The target was the bacterial FKBP-type peptidyl-prolyl cis-trans isomerase SlyD.

Target sequence: MRELMQNITTDMVVSMKFVMRTHLPDGTVKERPEETIEFIYGVERQPASLENALEHAQPGDKIQVHIPPAEIYGEHDPVLVHEIPKEGLIKNRIKKGEFYRQMKKGSLVSFKVLEIRPDTVVADFNKPMAGIAASMDLEVLKVREASKKEIETAIDAQNKRSIGCG

Starting nanobody, numbered sequentially along the chain: EVQLVESGGGLVQAGGFLRLSCELRGSTFNLYVMAWFRQAPGKEREFVAGMSSKTVYAEFVKGRFTISRDNAKSTVYLQMSSLKPEDTAIYFCARARFPIGIGDPDMYDYWGRGTQVTVSS

Every structure and every verdict on binding here was computed from models rather than measured.

## Mutant 1: Asp106→Thr

Asp106→Thr in CDR3 gave what was likely a poorer binder than the starting design, which remained the current lead. The aspartate had rested against the target's Leu24 and Lys30, forming a salt bridge with the lysine. Threonine traded these contacts for a hydrogen bond to the target's Thr22, apparently too little compensation.

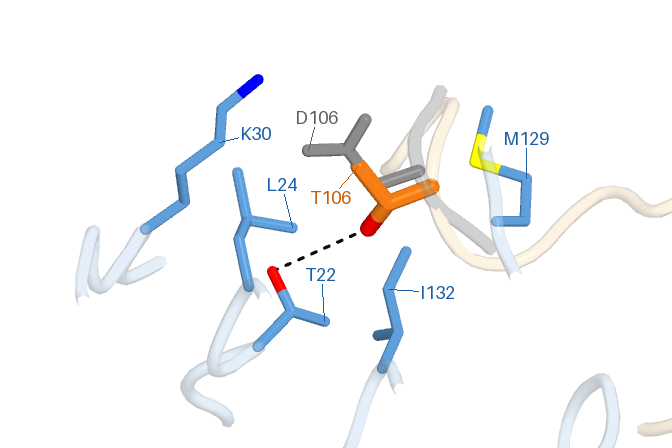
Asp106→Thr near Thr22, Leu24 and Lys30, with the old side chain gray, the new one orange and target residues blue. These views use one predicted model apiece and draw its polar contacts as dashes; the description keeps to bonds found in a majority of the models.

## Mutant 2: Gly101→Ala

With Gly101→Ala in CDR3, the nanobody was predicted to bind much less strongly. The glycine had only grazed the target's Phe18, Met20 and Glu35, and the mutant could not be placed reliably. Even a methyl group may crowd this spot, or the loop may need a backbone conformation that favors glycine.

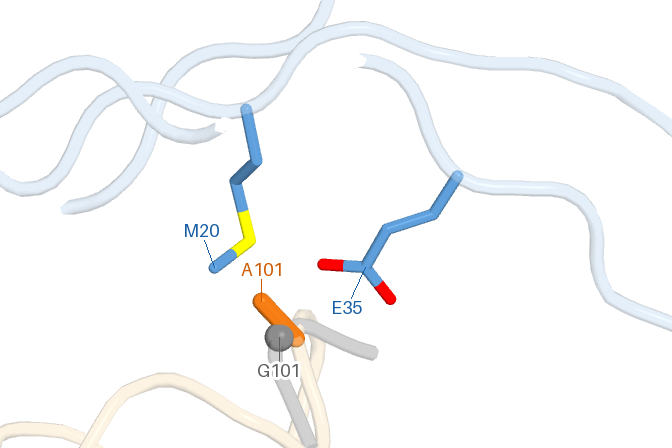
Gly101→Ala laid onto the earlier pose, beside target Met20 and Glu35.

## Mutant 3: Asp104→Gly

Asp104→Gly in CDR3 came out far behind the current lead in the predictions. The aspartate had hydrogen-bonded to Thr22 and leaned on Arg32, both in target strands. Without it, no dependable binding geometry emerged, perhaps because glycine both removed a polar anchor and loosened the loop.

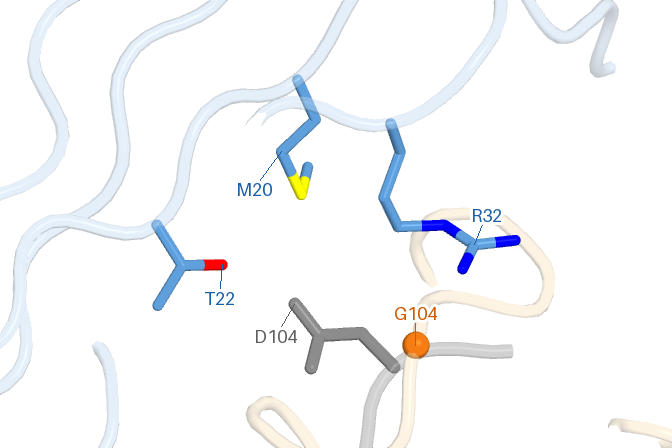
Asp104→Gly beside target Thr22 and Arg32.

## Mutant 4: Asn30→Gly

After Asn30→Gly in CDR1, binding was expected to decrease sharply. The asparagine had just brushed Gln158 in a target helix, yet the mutant's position on SlyD became uncertain. So faint a contact does not explain the loss.

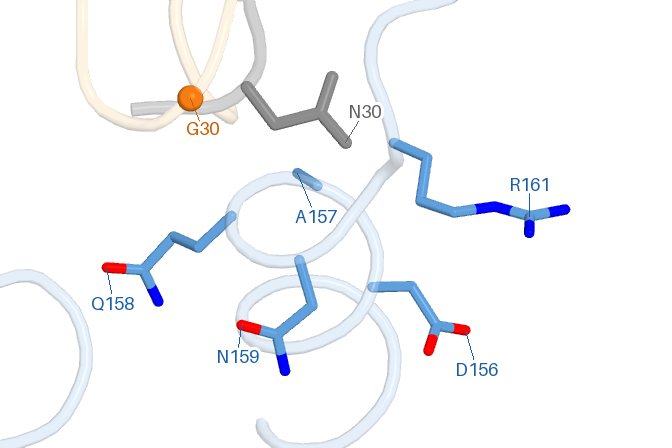
Asn30→Gly near target Gln158 and Asn159.

## Mutant 5: Leu31→Val

Leu31→Val in CDR1 produced modeled binding about equivalent to that of the current lead, which was retained. Leucine had sat against the target's Gln158, which the shorter valine scarcely reached. The binder's Ile100 also lost contact with the target's Met20 and Met136, at no evident cost. Close contact with Gln158 seemed dispensable.

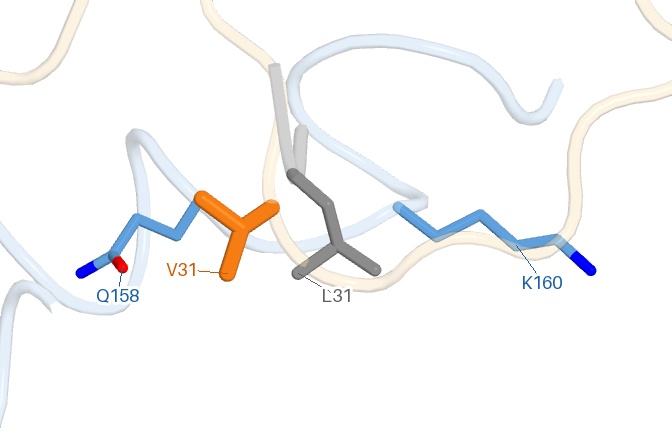
Leu31→Val beside target Gln158 and Lys160.

## Mutant 6: Phe98→Leu

The binder bearing Phe98→Leu in CDR3 was predicted to underperform the current lead by a wide margin. The phenyl ring had lain against the target loop formed by Arg45, Gln46 and Pro47. Leucine yielded no trustworthy complex, suggesting that a smaller, branched hydrophobe could not replace the ring's broad, flat face.

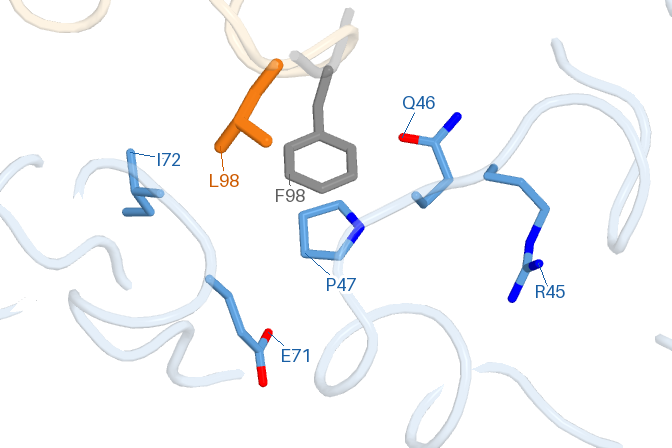
Phe98→Leu beside target Arg45, Gln46 and Pro47.

## Mutant 7: Asp106→Ser

Asp106→Ser in CDR3 made for a likely much poorer binder than the current lead. Serine could not reproduce aspartate's salt bridge with the target's Lys30, and the model no longer settled on a convincing arrangement. Smaller still than threonine, it may have left too little surface against Lys30 and neighboring Leu24.

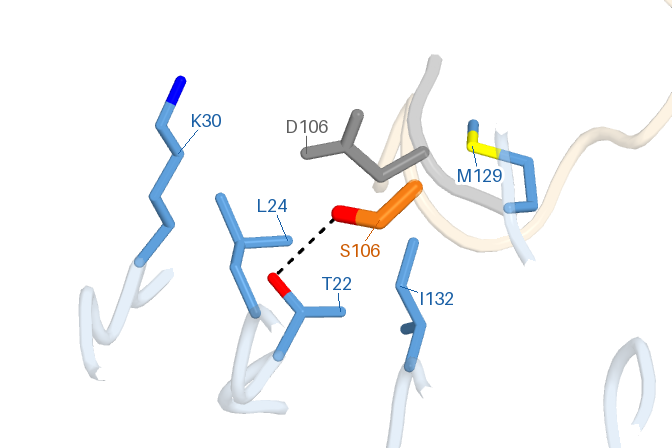
Asp106→Ser near target Thr22, Leu24 and Lys30.

## Mutant 8: Lys54→Asp

With Lys54→Asp in CDR2, the nanobody was expected to bind far less strongly. The lysine had lain along Glu38 in a target strand and formed a salt bridge with it. The mutant could not be positioned with confidence, plausibly because reversing the charge turned attraction into repulsion.

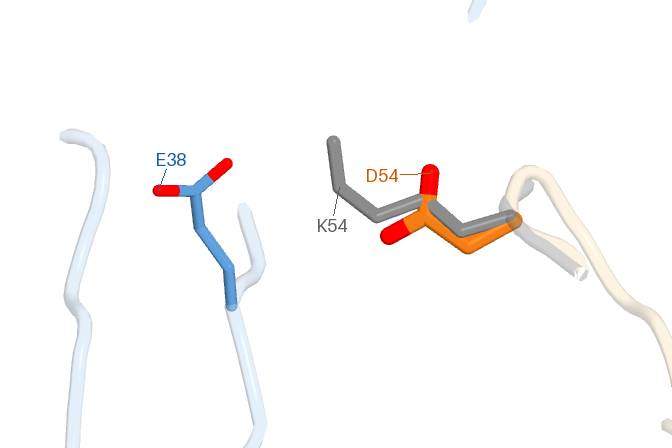
Lys54→Asp laid onto the earlier pose, beside target Glu38.

## Mutant 9: Gly103→Arg

Gly103→Arg in CDR3 came out ahead in the predictions and became the current lead. Glycine had offered only a backbone hydrogen bond to the target's Arg32, whereas arginine reached the target's Glu35 to form a salt bridge. The binder's Asp106 also gained contact with the target's Thr22, while binder Leu31 and Ile100 drew away from target Gln158 and Met20, respectively. The new charge pair probably outweighed those losses.

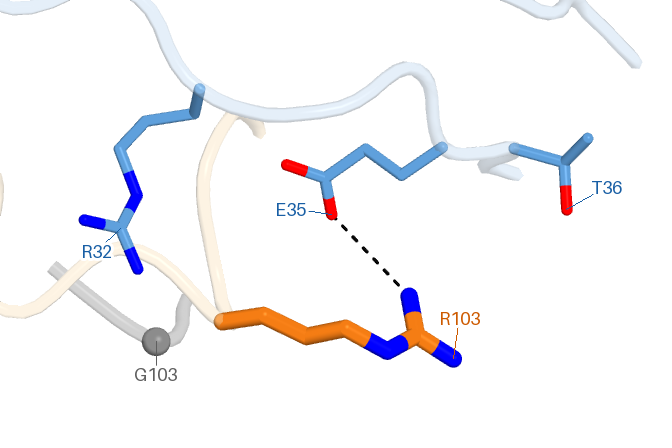
Gly103→Arg near target Arg32 and Glu35.

## Mutant 10: Phe98→Asn

After Phe98→Asn in CDR3, binding was expected to fall far below that of the current lead. The small amide gave up the ring's hold on the target's Arg45–Pro47 loop and only skimmed Pro47, Glu71 and Ile72. The nanobody shifted, separating its Lys54 from the target's Glu38 and its Ile100 from the target's Leu50. The ring therefore seemed to help seat the whole binder.

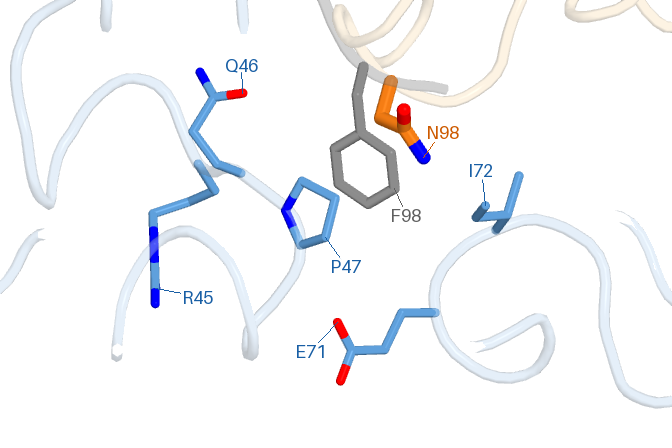
Phe98→Asn among target Arg45, Gln46, Pro47, Glu71 and Ile72.

## Mutant 11: Phe98→Met

Phe98→Met in CDR3 produced much looser predicted binding than the current lead. Methionine kept contact with the target's Pro47 and reached Ile72, but left Arg45 and Gln46. The binder's Lys54 also fitted less closely against the target's Glu38. As with leucine, hydrophobicity without a rigid ring appeared insufficient.

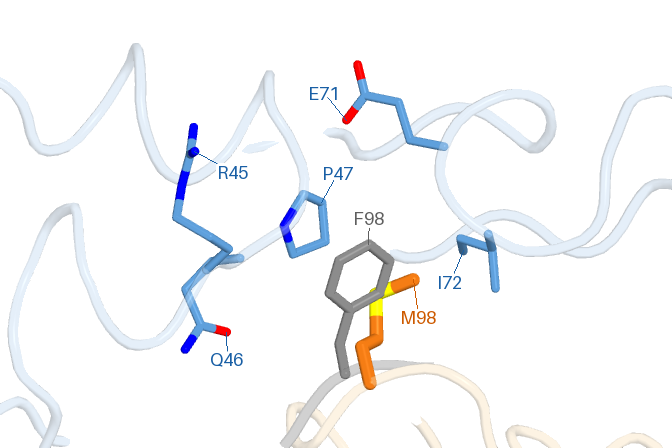
Phe98→Met near target Arg45, Gln46, Pro47 and Ile72.

## Mutant 12: Lys54→Arg

The binder bearing Lys54→Arg in CDR2 was predicted to outperform the current lead and replaced it, carrying Arg103 forward. Arginine preserved lysine's close contact and salt bridge with the target's Glu38, then added a hydrogen bond to that residue's backbone and a salt bridge with the target's Glu44. The binder's Asn30 also gained a hydrogen bond to the backbone of the target's Asn159. The broad guanidinium group probably suited this acidic patch because it could engage several acceptors at once.

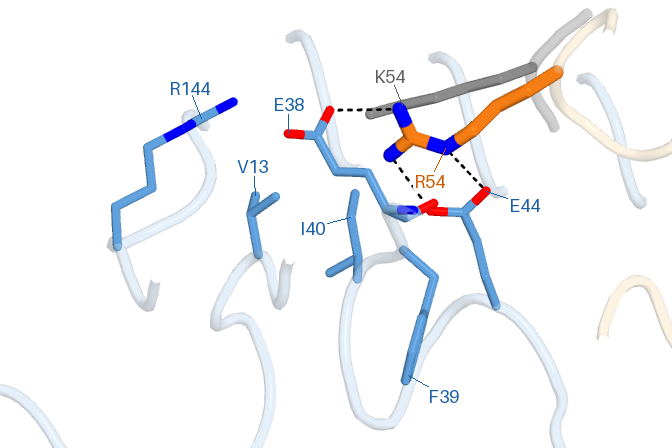
Lys54→Arg near target Glu38 and Glu44.

## Mutant 13: Asp104→Asn

Asp104→Asn in CDR3 gave a likely better binder and became the current lead, retaining both new arginines. Like aspartate, asparagine hydrogen-bonded to the target's Thr22 and rested on Arg32, so negative charge seemed unnecessary here.

The differences lay elsewhere. The binder's Ile100 regained the target's Met20 and made a backbone hydrogen bond to Gln46, while binder Asn30 and Phe98 lost touch with target Asn159 and Arg45, respectively. Better seating of Ile100 may account for the gain, though the contacts at position 104 did not explain it.

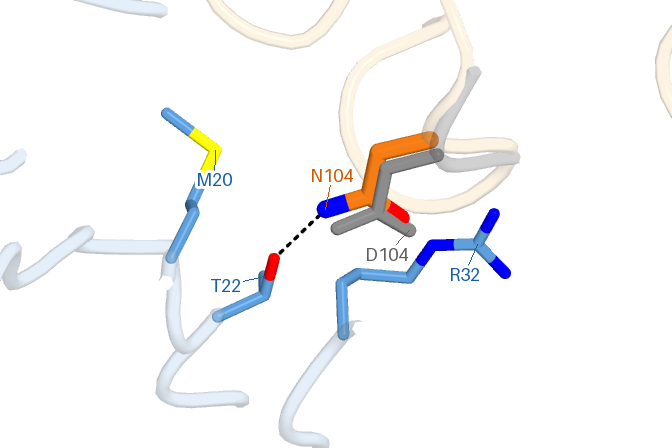
Asp104→Asn beside target Met20, Thr22 and Arg32.

## Mutant 14: Asp106→Leu

With Asp106→Leu in CDR3, the nanobody was predicted to bind about as strongly as the current lead, which stayed unchanged. Leucine gave up the salt bridge to the target's Lys30 but still pressed against Thr22 and Lys30, and additionally reached Met129. Added nonpolar contact apparently offset the lost charge, something the shorter threonine and serine had not achieved in the starting design.

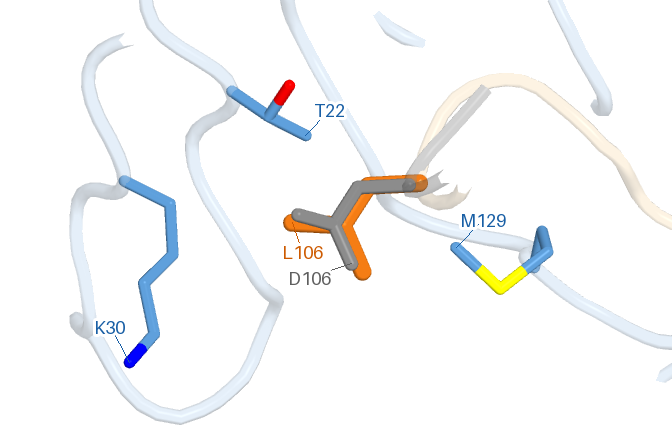
Asp106→Leu among target Thr22, Lys30 and Met129.

## Mutant 15: Pro99→Ser

Pro99→Ser in CDR3 came out about level with the current lead in the predictions and was not kept. Proline had nestled against the target's Gln46, and serine hydrogen-bonded to it instead, while the binder's Met107 lost contact with the target's Ile72. Proline's rigidity did not appear essential.

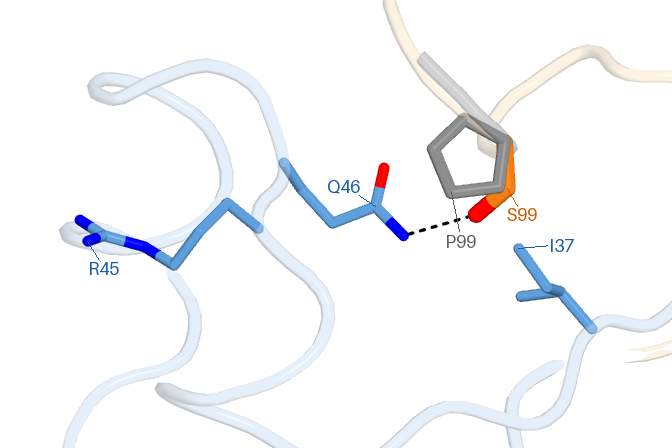
Pro99→Ser near target Ile37, Arg45 and Gln46.

## Mutant 16: Phe98→Tyr

After Phe98→Tyr in CDR3, binding was expected to stay roughly level, and the current lead kept its phenylalanine. Tyrosine maintained the contacts with the target's Gln46 and Pro47 and restored one with Arg45. Its tolerance, after the losses with leucine, asparagine and methionine in earlier designs, pointed to the aromatic ring as the important feature.

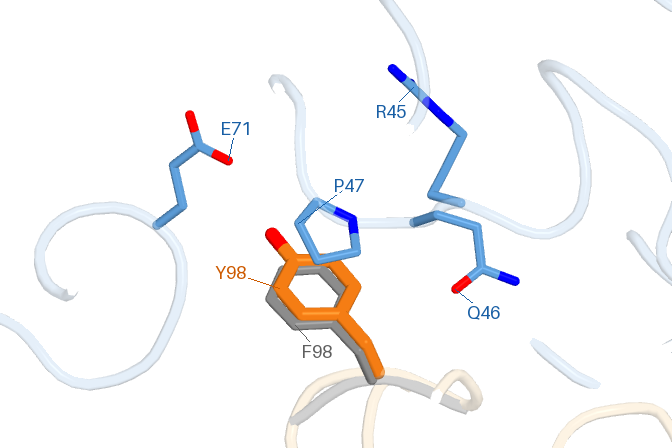
Phe98→Tyr beside target Arg45, Gln46 and Pro47.

## The final design

The best design carried Lys54→Arg/Gly103→Arg/Asp104→Asn. It had a confidently modeled interface and was predicted to bind far better than the starting nanobody.

Final sequence: EVQLVESGGGLVQAGGFLRLSCELRGSTFNLYVMAWFRQAPGKEREFVAGMSSRTVYAEFVKGRFTISRDNAKSTVYLQMSSLKPEDTAIYFCARARFPIGIRNPDMYDYWGRGTQVTVSS

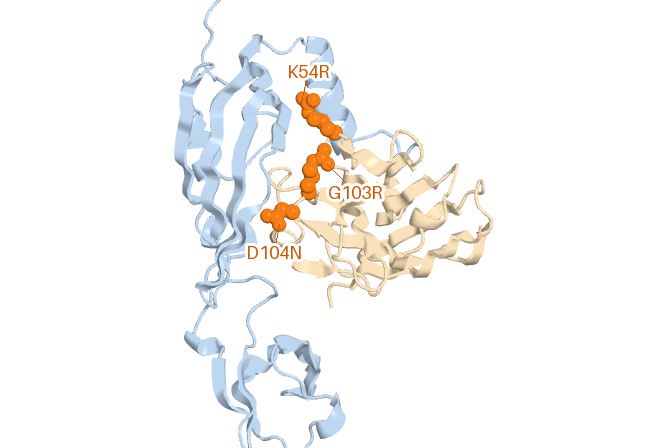
The final complex, with SlyD pale blue, the nanobody pale orange and the Lys54→Arg/Gly103→Arg/Asp104→Asn side chains as orange spheres.

## What SlyD wants from a binder

The predictions favored an interface carried mainly by CDR3. The binder's Ile100 sat among the target's Phe18, Met20, Ile37, Pro47, Leu50 and Met136, while binder Arg97, Met107 and Asp109 gathered around the target's Tyr73. These binder positions were never varied, so their importance rests on modeled contacts alone. Beside them, binder position 98 needed an aromatic ring against the target's Gln46 and Pro47.

Around that core, the models preferred arginine at binder position 54, facing the target's Glu38 and Glu44, and at 103, facing Glu35. Position 104 did best with asparagine, which kept the hydrogen bond to the target's Thr22. Position 106 accepted either aspartate paired with the target's Lys30 or leucine reaching its Met129. Binder positions 31 and 99 tolerated valine and serine, respectively.

The predictions argued against an acidic residue at binder position 54, nonaromatic residues at 98, small hydroxyl side chains at 106 and glycine at 104. They also favored keeping the binder's Asn30 and Gly101, where substitution was costly despite very little direct contact with SlyD.